Student: The target is a DJ-1/PfpI domain-containing protein from the Bacteroidota/Chlorobiota group, possibly just one domain of it. Its sequence is: MIVINKSLLLILPAENFNETEYLTVKHILEISGFKLFIASDAHSLCTGKNGLKVRADVSFFNMNENNFAGIIFIGGSGVKNYWGNQNLYKIAKRFCEKKKLVSAICSAPVILAKAGLLEGKDATCYPEDRKELEKCGINYKDQSVVIQKNIITARDSSSSRDFANAIVNFYAK

The starting design is a 66-residue minibinder: DERRELLEEFKKSFKKMSPEELEELMEVFLDLYASMDSKDEEENKFFEELMDILVKAYNEKERKNQ

Here is the predicted structure of the unmutated complex.
Amino acid sequence: MIVINKSLLLILPAENFNETEYLTVKHILEISGFKLFIASDAHSLCTGKNGLKVRADVSFFNMNENNFAGIIFIGGSGVKNYWGNQNLYKIAKRFCEKKKLVSAICSAPVILAKAGLLEGKDATCYPEDRKELEKCGINYKDQSVVIQKNIITARDSSSSRDFANAIVNFYAK
Amino acid sequence: DERRELLEEFKKSFKKMSPEELEELMEVFLDLYASMDSKDEEENKFFEELMDILVKAYNEKERKNQ
């Protein structure tokens, strides 16, 4: 395995994040040599849908975006509370403008859609959220992972391994 | 239906394990899953269901141990 020396920002909702998505993405990226930093608005402790506690390293409100090669939005029902979050739109836009990785799984791709990053492009999300993408002019694809240059979207928690591997491959060669 | 029976067997086994054993098992399952090159959606869904059961068991043990 090629060692990748890059830091990535992993976004968790404070409540009800999807643990399978989190654990799978974290594990695969860490064994691939990435350093992961967890960001949330919780400031200290995030709780998954089944009770897993994860401590946030940084806050959305005072992080230095230049330190990170990309951003990963983890899903779960708690992400819906962030669908209208203007700060997350701005962060996602800045990473995209710098041609850095912008990625989201499950219900989190709706954030990228509402930020205006995917209009007229192919993307996926949790199937029950499909109409949220289509309202933003996105061509919804019922696929495990969809890649549009530096933007990677994934459908659901069963896509977690494919999602993580797509992120690794983005930085390979 | 064999998948459902296997998941129930895992669920019973997890209830007998300590939080430390469950944490180690999470690492083992994640390593195994990461090393597999499978595009079978049924296998990916099975892994998701297994992880949900395991995380639940872990957190129930941690809550009781305080």
């Amino acid at each position: 395995m090629i060692v990748i020396n890059k830091s990535l920002l992993l976004i968790l909702p404070a409540e009800n994040f999807n643990e399978t998505e989190y654990l799978t993405v974290k594990h695969i990226l860490e064994i691939s040599g990435f350093k992961l930093f967890i960001a949330s608005d919780a400031h200290s402790l995030c709780t998954g849908k089944n009770g897993l506690k994860v401590r946030a390293d940084v806050s959305f409100f005072n992080m230095n975006e230049n330190n990170f090669a990309g951003i990963i939005f983890i899903g779960g029902s708690g992400v819906k509370n962030y669908w209208g979050n203007q700060n997350l739109y701005k962060i996602a836009k800045r990473f995209c403008e710098k041609k850095k990785l912008v990625s989201a799984i499950c219900s989190a791709p709706v954030i990228l859609a509402k930020a205006g990053l995917l209009e007229g492009k192919d993307a996926t999300c949790y199937p029950e959220d499909r109409k949220e993408l289509e309202k933003c002019g996105i061509n919804y694809k019922d696929q495990s992972v969809v890649i549009q240059k530096n933007i990677i979207t994934a459908r659901d928690s069963s896509s977690s391994r494919d999602f993580a591997n797509a992120i690794v491959n983005f930085y390979a060669k | 239906d064999e998948r459902r029976e296997l998941l129930e067997e895992f669920k019973k086994s997890f209830k007998k394990m300590s939080p430390e054993e469950l944490e180690e098992l999470m690492e083992v399952f994640l390593d195994l899953y990461a090393s597999m090159d499978s595009k079978d959606e049924e296998e990916n869904k099975f892994f998701e269901e297994l992880m949900d059961i395991l995380v639940k068991a872990y957190n129930e043990k941690e809550r009781k141990n305080q």

Where does it sit?

Tutor: On a helical face formed by the target's Leu23, Thr24, His27 and Ile28, flanked by Lys49 to Leu52 and by Arg155 to Arg161. The binder presents its second and third helices and the loop between them. All structures and binding effects here are computed, not measured.

Student: Could the first substitution, L30R, cost the binder some of its grip?

Tutor: Yes, the predicted grip loosens greatly. The binder's Leu30, in helix 2, rests against the target's Leu23 and His27. With arginine no reliable complex emerges, probably because a long, charged side chain suits that nonpolar contact poorly.

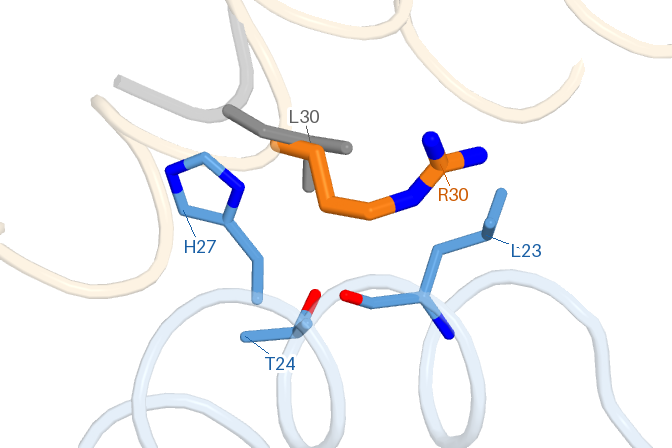
L30R is overlaid on the parent pose near target Leu23, Thr24 and His27, with the old side chain gray, the new one orange and target residues blue. Each close-up shows one of several predicted models, with close polar atoms joined by dashes; the text goes by what most predictions agree on, which may be fewer bonds.

Student: Would L30N be expected to bind less well than the parent sequence, our best so far?

Tutor: Yes, far weaker binding is predicted. Asparagine is close to leucine in size, yet the binder's placement becomes uncertain. That suggests the target's Leu23 needs a hydrophobic partner.

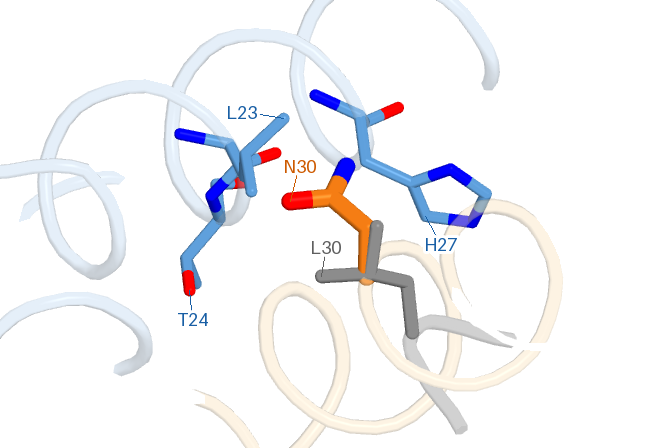
L30N is overlaid on the parent pose beside target Leu23, Thr24 and His27.

Student: Tell me what K56E/Y58K/N59D does to affinity.

Tutor: It lowers predicted affinity sharply. In binder helix 3, Lys56 touches target Asn50, Tyr58 covers target Leu52, and Asn59 hydrogen-bonds to the Asn50 backbone. The variant has no dependable pose, and the blame cannot be divided among its substitutions.

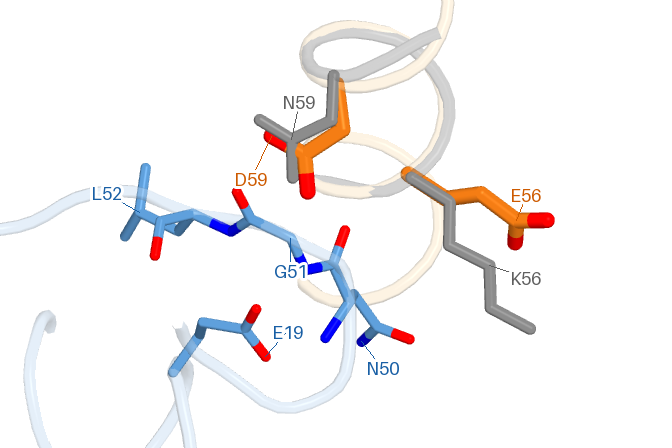
N59D and K56E are overlaid on the parent pose near target Glu19, Asn50, Gly51 and Leu52.

Student: Could E27H loosen the grip?

Tutor: No, the modelled grip stays about as before. Either side chain at this helix 2 position only grazes the target's His27. Binder Glu48 gains a contact with target Ser158, but the parent sequence stays.

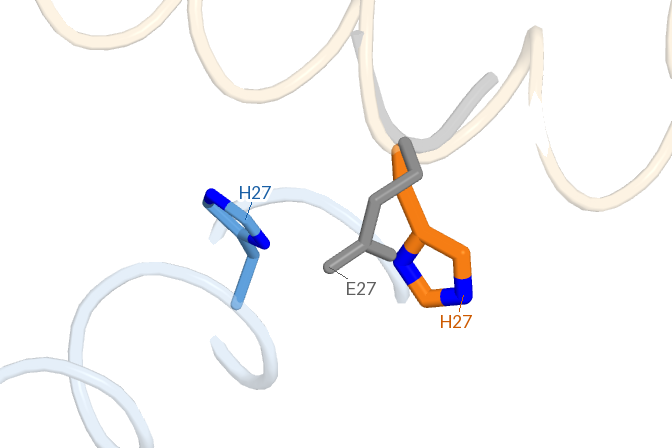
The binder's E27H is shown beside the target's His27.

Student: Is weaker binding expected from M36E/E41I/F47K?

Tutor: Yes, much weaker binding is predicted. The backbone of binder loop residue Met36 hydrogen-bonds to target Arg161. In helix 3, Glu41 forms a salt bridge with target Arg155, and Phe47 brushes target Thr24. The variant finds no convincing fit. Losing the bridge may contribute, but this step doesn't isolate it.

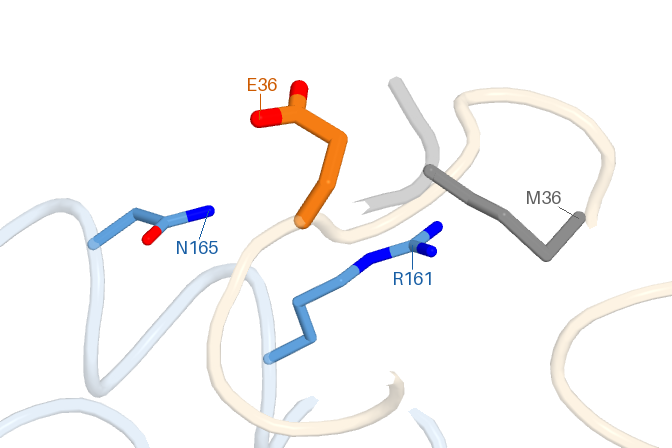
M36E is overlaid on the parent pose near target Arg161 and Asn165.

Student: What does L30F/E41D/E48Y do to affinity?

Tutor: Computed affinity falls steeply, with no trustworthy pose. Binder position 30 grows bulkier, the acid reaching target Arg155 shortens, and a large ring replaces helix 3's Glu48, which hydrogen-bonds to target Ser157. Crowding or lost reach could be responsible.

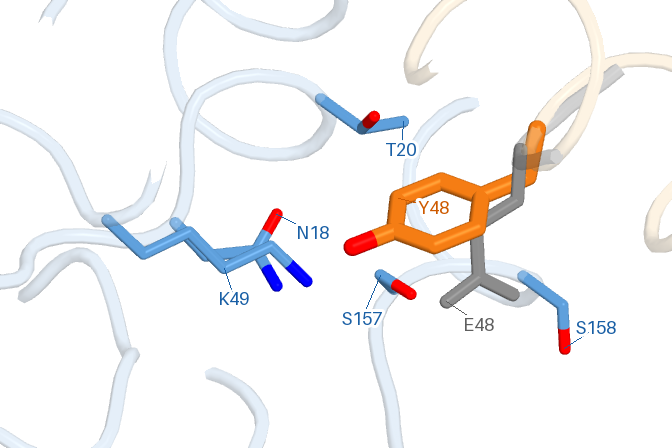
E48Y is overlaid on the parent pose near target Thr20, Lys49, Ser157 and Ser158.

Student: Could L30A/A34E/N44R cost some grip?

Tutor: Yes, the predicted grip loosens drastically, leaving the placement unresolved. Alanine shrinks binder position 30, and glutamate brings charge to where helix 2's Ala34 meets target Ile28. In helix 3, arginine replaces Asn44, a hydrogen-bond partner of target Arg161, and might repel that residue. Any of these could hurt.

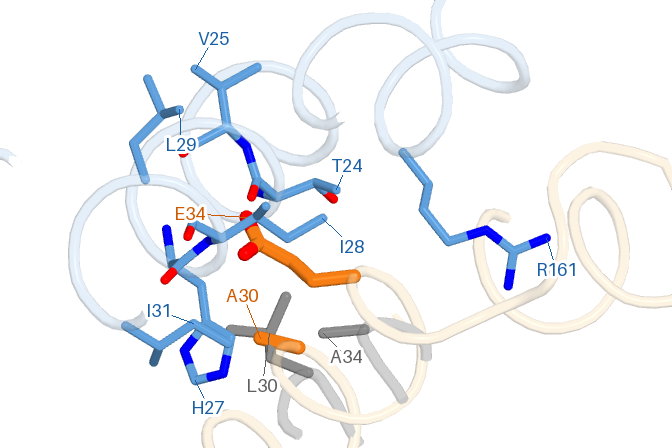
L30A and A34E are overlaid on the parent pose near target Thr24, His27, Ile28 and Arg161.

Student: Would A34D/E48K/K56D be expected to bind less well?

Tutor: Yes, far poorer binding is expected. These binder positions meet the target's Ile28, Ser157 and Asn50 respectively, and no credible complex remains. An acid beside nonpolar Ile28 is a plausible problem, but so are the two charge reversals.

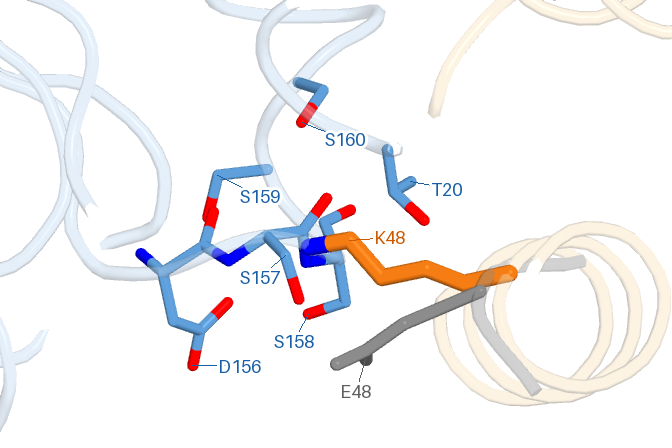
E48K is overlaid on the parent pose near target Thr20, Ser157 and Ser158.

Student: Tell me what E27S does to affinity.

Tutor: It leaves predicted affinity essentially unchanged, and is not kept. Serine, like glutamate and histidine, only skims the target's His27, so this binder position seems peripheral.

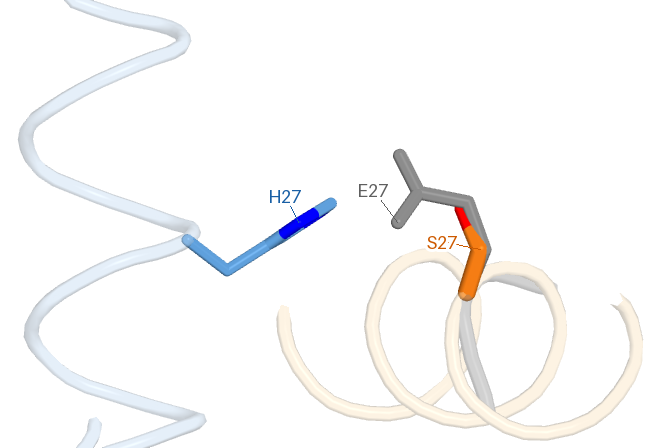
The binder's E27S is shown next to target His27.

Student: Might Y33F weaken the binder's hold?

Tutor: No, the modelled hold is much the same, and the parent sequence keeps Tyr33 in helix 2. Both rings lie against target Thr24 and Arg161, and the backbone hydrogen bond to Arg161 persists. The hydroxyl appears dispensable.

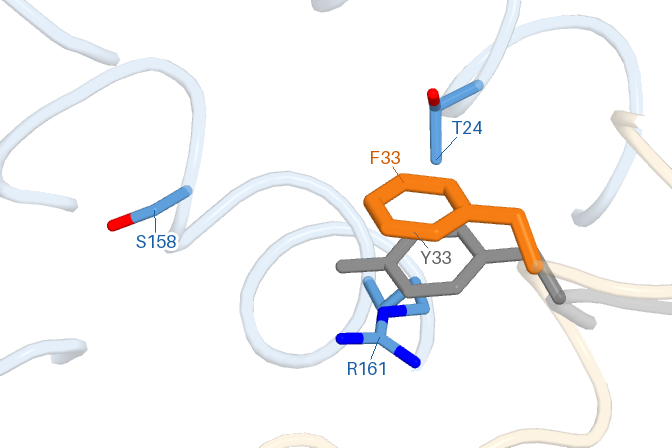
Y33F is shown with target Thr24, Ser158 and Arg161.

Student: Is weaker binding predicted with Y33H?

Tutor: Yes, much weaker binding is expected, and the binder can no longer be placed with confidence. Histidine is smaller and more polar than tyrosine or phenylalanine, so target Thr24 and Arg161 probably favor a broader, more hydrophobic ring.

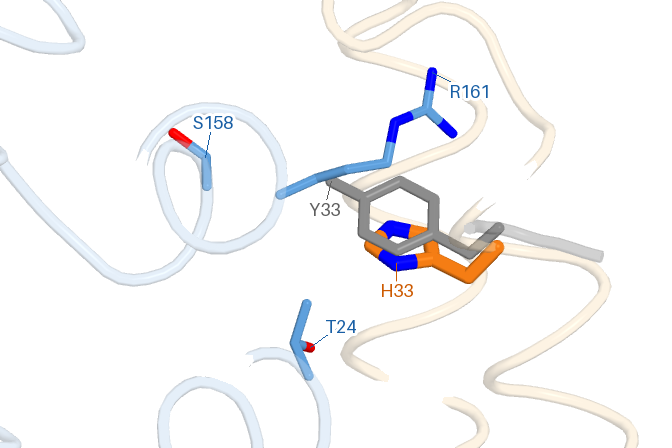
Y33H is shown with target Thr24, Ser158 and Arg161.

Student: How does V55R affect affinity?

Tutor: It lowers computed affinity severely. Val55, in binder helix 3, nestles against target Glu19 and Asn50. Arginine might in principle pair with that glutamate, but no reliable pose results. The spot may need a compact, nonpolar side chain.

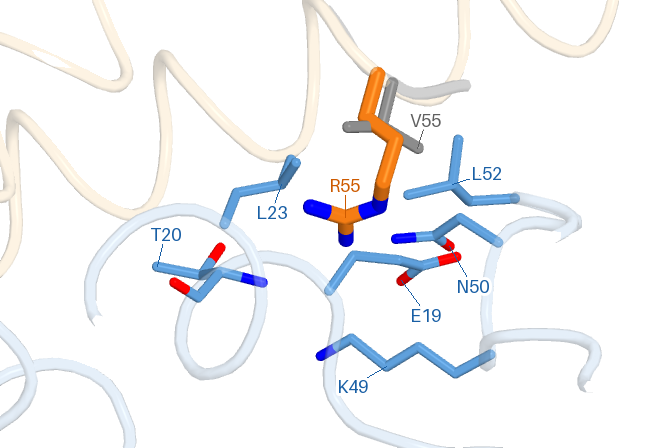
V55R is overlaid on the parent pose near target Glu19, Leu23, Asn50 and Leu52.

Student: Could K39P cost the binder some grip?

Tutor: No, the predicted grip tightens greatly, and this becomes the parent sequence. Lys39, in the binder's loop, makes no lasting contact, whereas proline rests against target Arg161. Binder Ala34 gains a backbone hydrogen bond to Arg161 as binder Asn44 loses its bond there, and binder Phe47 now meets target Thr20. Proline restricts the backbone, so it may hold the loop in a shape that cradles the arginine.

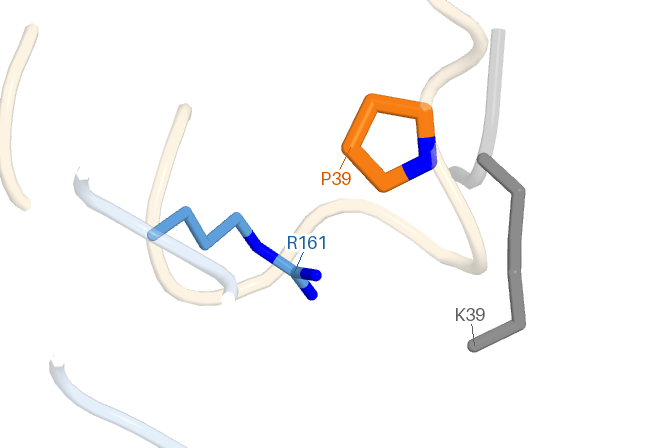
K39P is shown beside target Arg161, with the old binder overlaid on the new pose.

Student: Would V55T be expected to bind less well than this new parent sequence?

Tutor: Yes, far weaker binding is predicted. The binder shifts pose, and its residue 55 leaves target Glu19 and Asn50 for target Glu30. Threonine has nearly valine's shape but carries a hydroxyl, so polarity is the likely trouble, which fits the arginine result too.

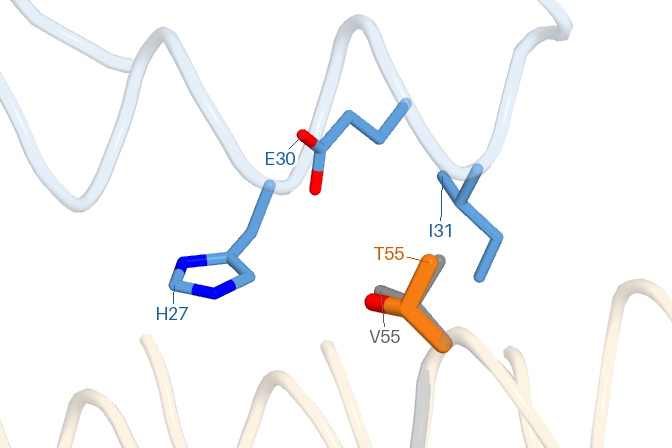
V55T is shown near target His27, Glu30 and Ile31, with the old binder overlaid on the new pose.

Student: Tell me what Y33W/E48A/N65E does to affinity.

Tutor: It raises predicted affinity, and all three substitutions enter the parent sequence. Binder Trp33 keeps the contacts with target Thr24 and Arg161, using a larger ring. Ala48 touches target Ser158, giving up glutamate's contact with target Thr20 and hydrogen bond to target Ser157. Position 65, late in helix 3, has no steady contact either way. Binder Met51 replaces Phe47 against target Thr20, and binder Asn59 reaches target Leu52. Better nonpolar packing may explain the gain, but no single substitution can take the credit.

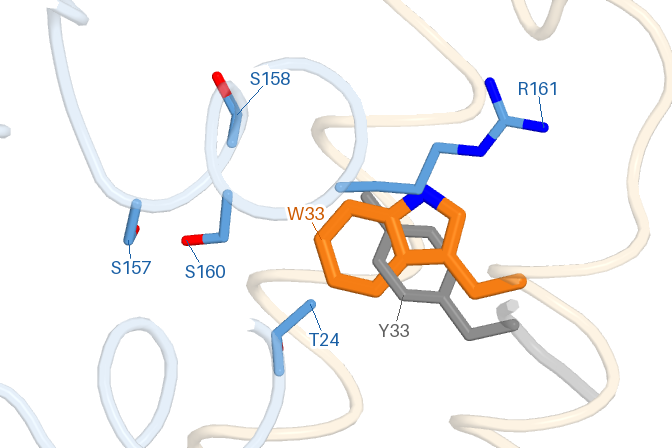
Y33W is shown with target Thr24, Ser157, Ser158 and Arg161.

Student: Could W33Y/D52N/V55T loosen the grip?

Tutor: Yes, the modelled grip loosens, so the parent sequence stays. Asp52, in binder helix 3, forms a salt bridge with target Lys49 and a hydrogen bond with target Asn50. The variant sits differently: neutral Asn52 only grazes target Lys26 and His27, Tyr33 moves to target Glu19, Thr20 and Leu23, and Thr55 leaves target Glu19 to hydrogen-bond with target His27. V55T is a suspect, since it displaces the binder by itself, though the lost bridge may also matter.

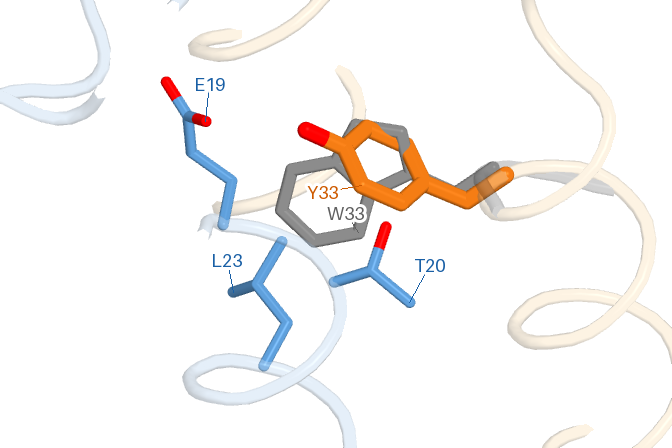
W33Y is shown near target Glu19, Thr20 and Leu23, with the old binder overlaid on the new pose.

Student: Is R63H expected to bind less well?

Tutor: No, comparable binding is predicted, and it is not carried forward. Neither side chain at this helix 3 position makes a persistent contact with the target.

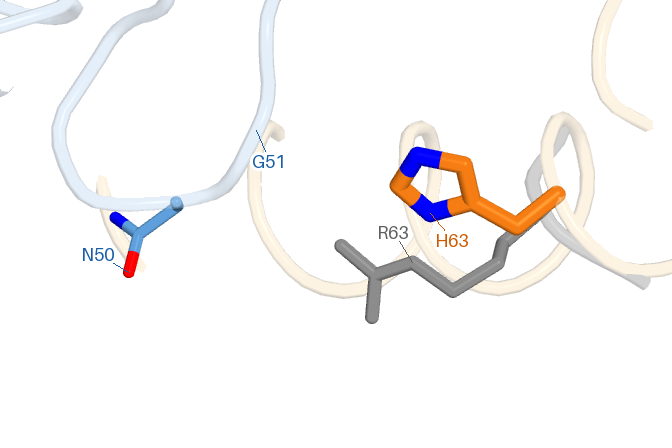
R63H is shown with target Asn50 and Gly51.

Student: Which design comes out best overall?

Tutor: The one carrying Y33W/K39P/E48A/N65E, predicted to bind far better than the start, with a confidently modelled interface: DERRELLEEFKKSFKKMSPEELEELMEVFLDLWASMDSPDEEENKFFAELMDILVKAYNEKERKEQ

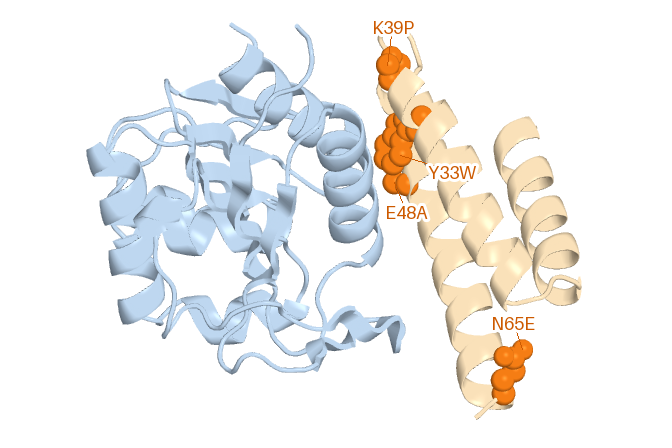
The final complex shows the target in pale blue and the binder in pale orange, with side chains that differ from the start as orange spheres.

Student: So what does this target want from a binder?

Tutor: The predictions favor leucine at binder position 30 against target Leu23 and His27, a broad aromatic ring at 33 against target Thr24 and Arg161, and compact, nonpolar valine at 55. The clearest gain comes from proline at 39, beside an Arg161 held by the binder's backbone at 33, 34 and 36.

The favored design also has alanines at 34 and 48, acids at 41 and 52 facing target Arg155 and Lys49, and Tyr58 and Asn59 along target Asn50 to Leu52, though these positions are only tested in combination. Binder positions 27 and 63 appear tolerant. The predictions argue against polar or charged side chains at 30 and 55, and against histidine at 33.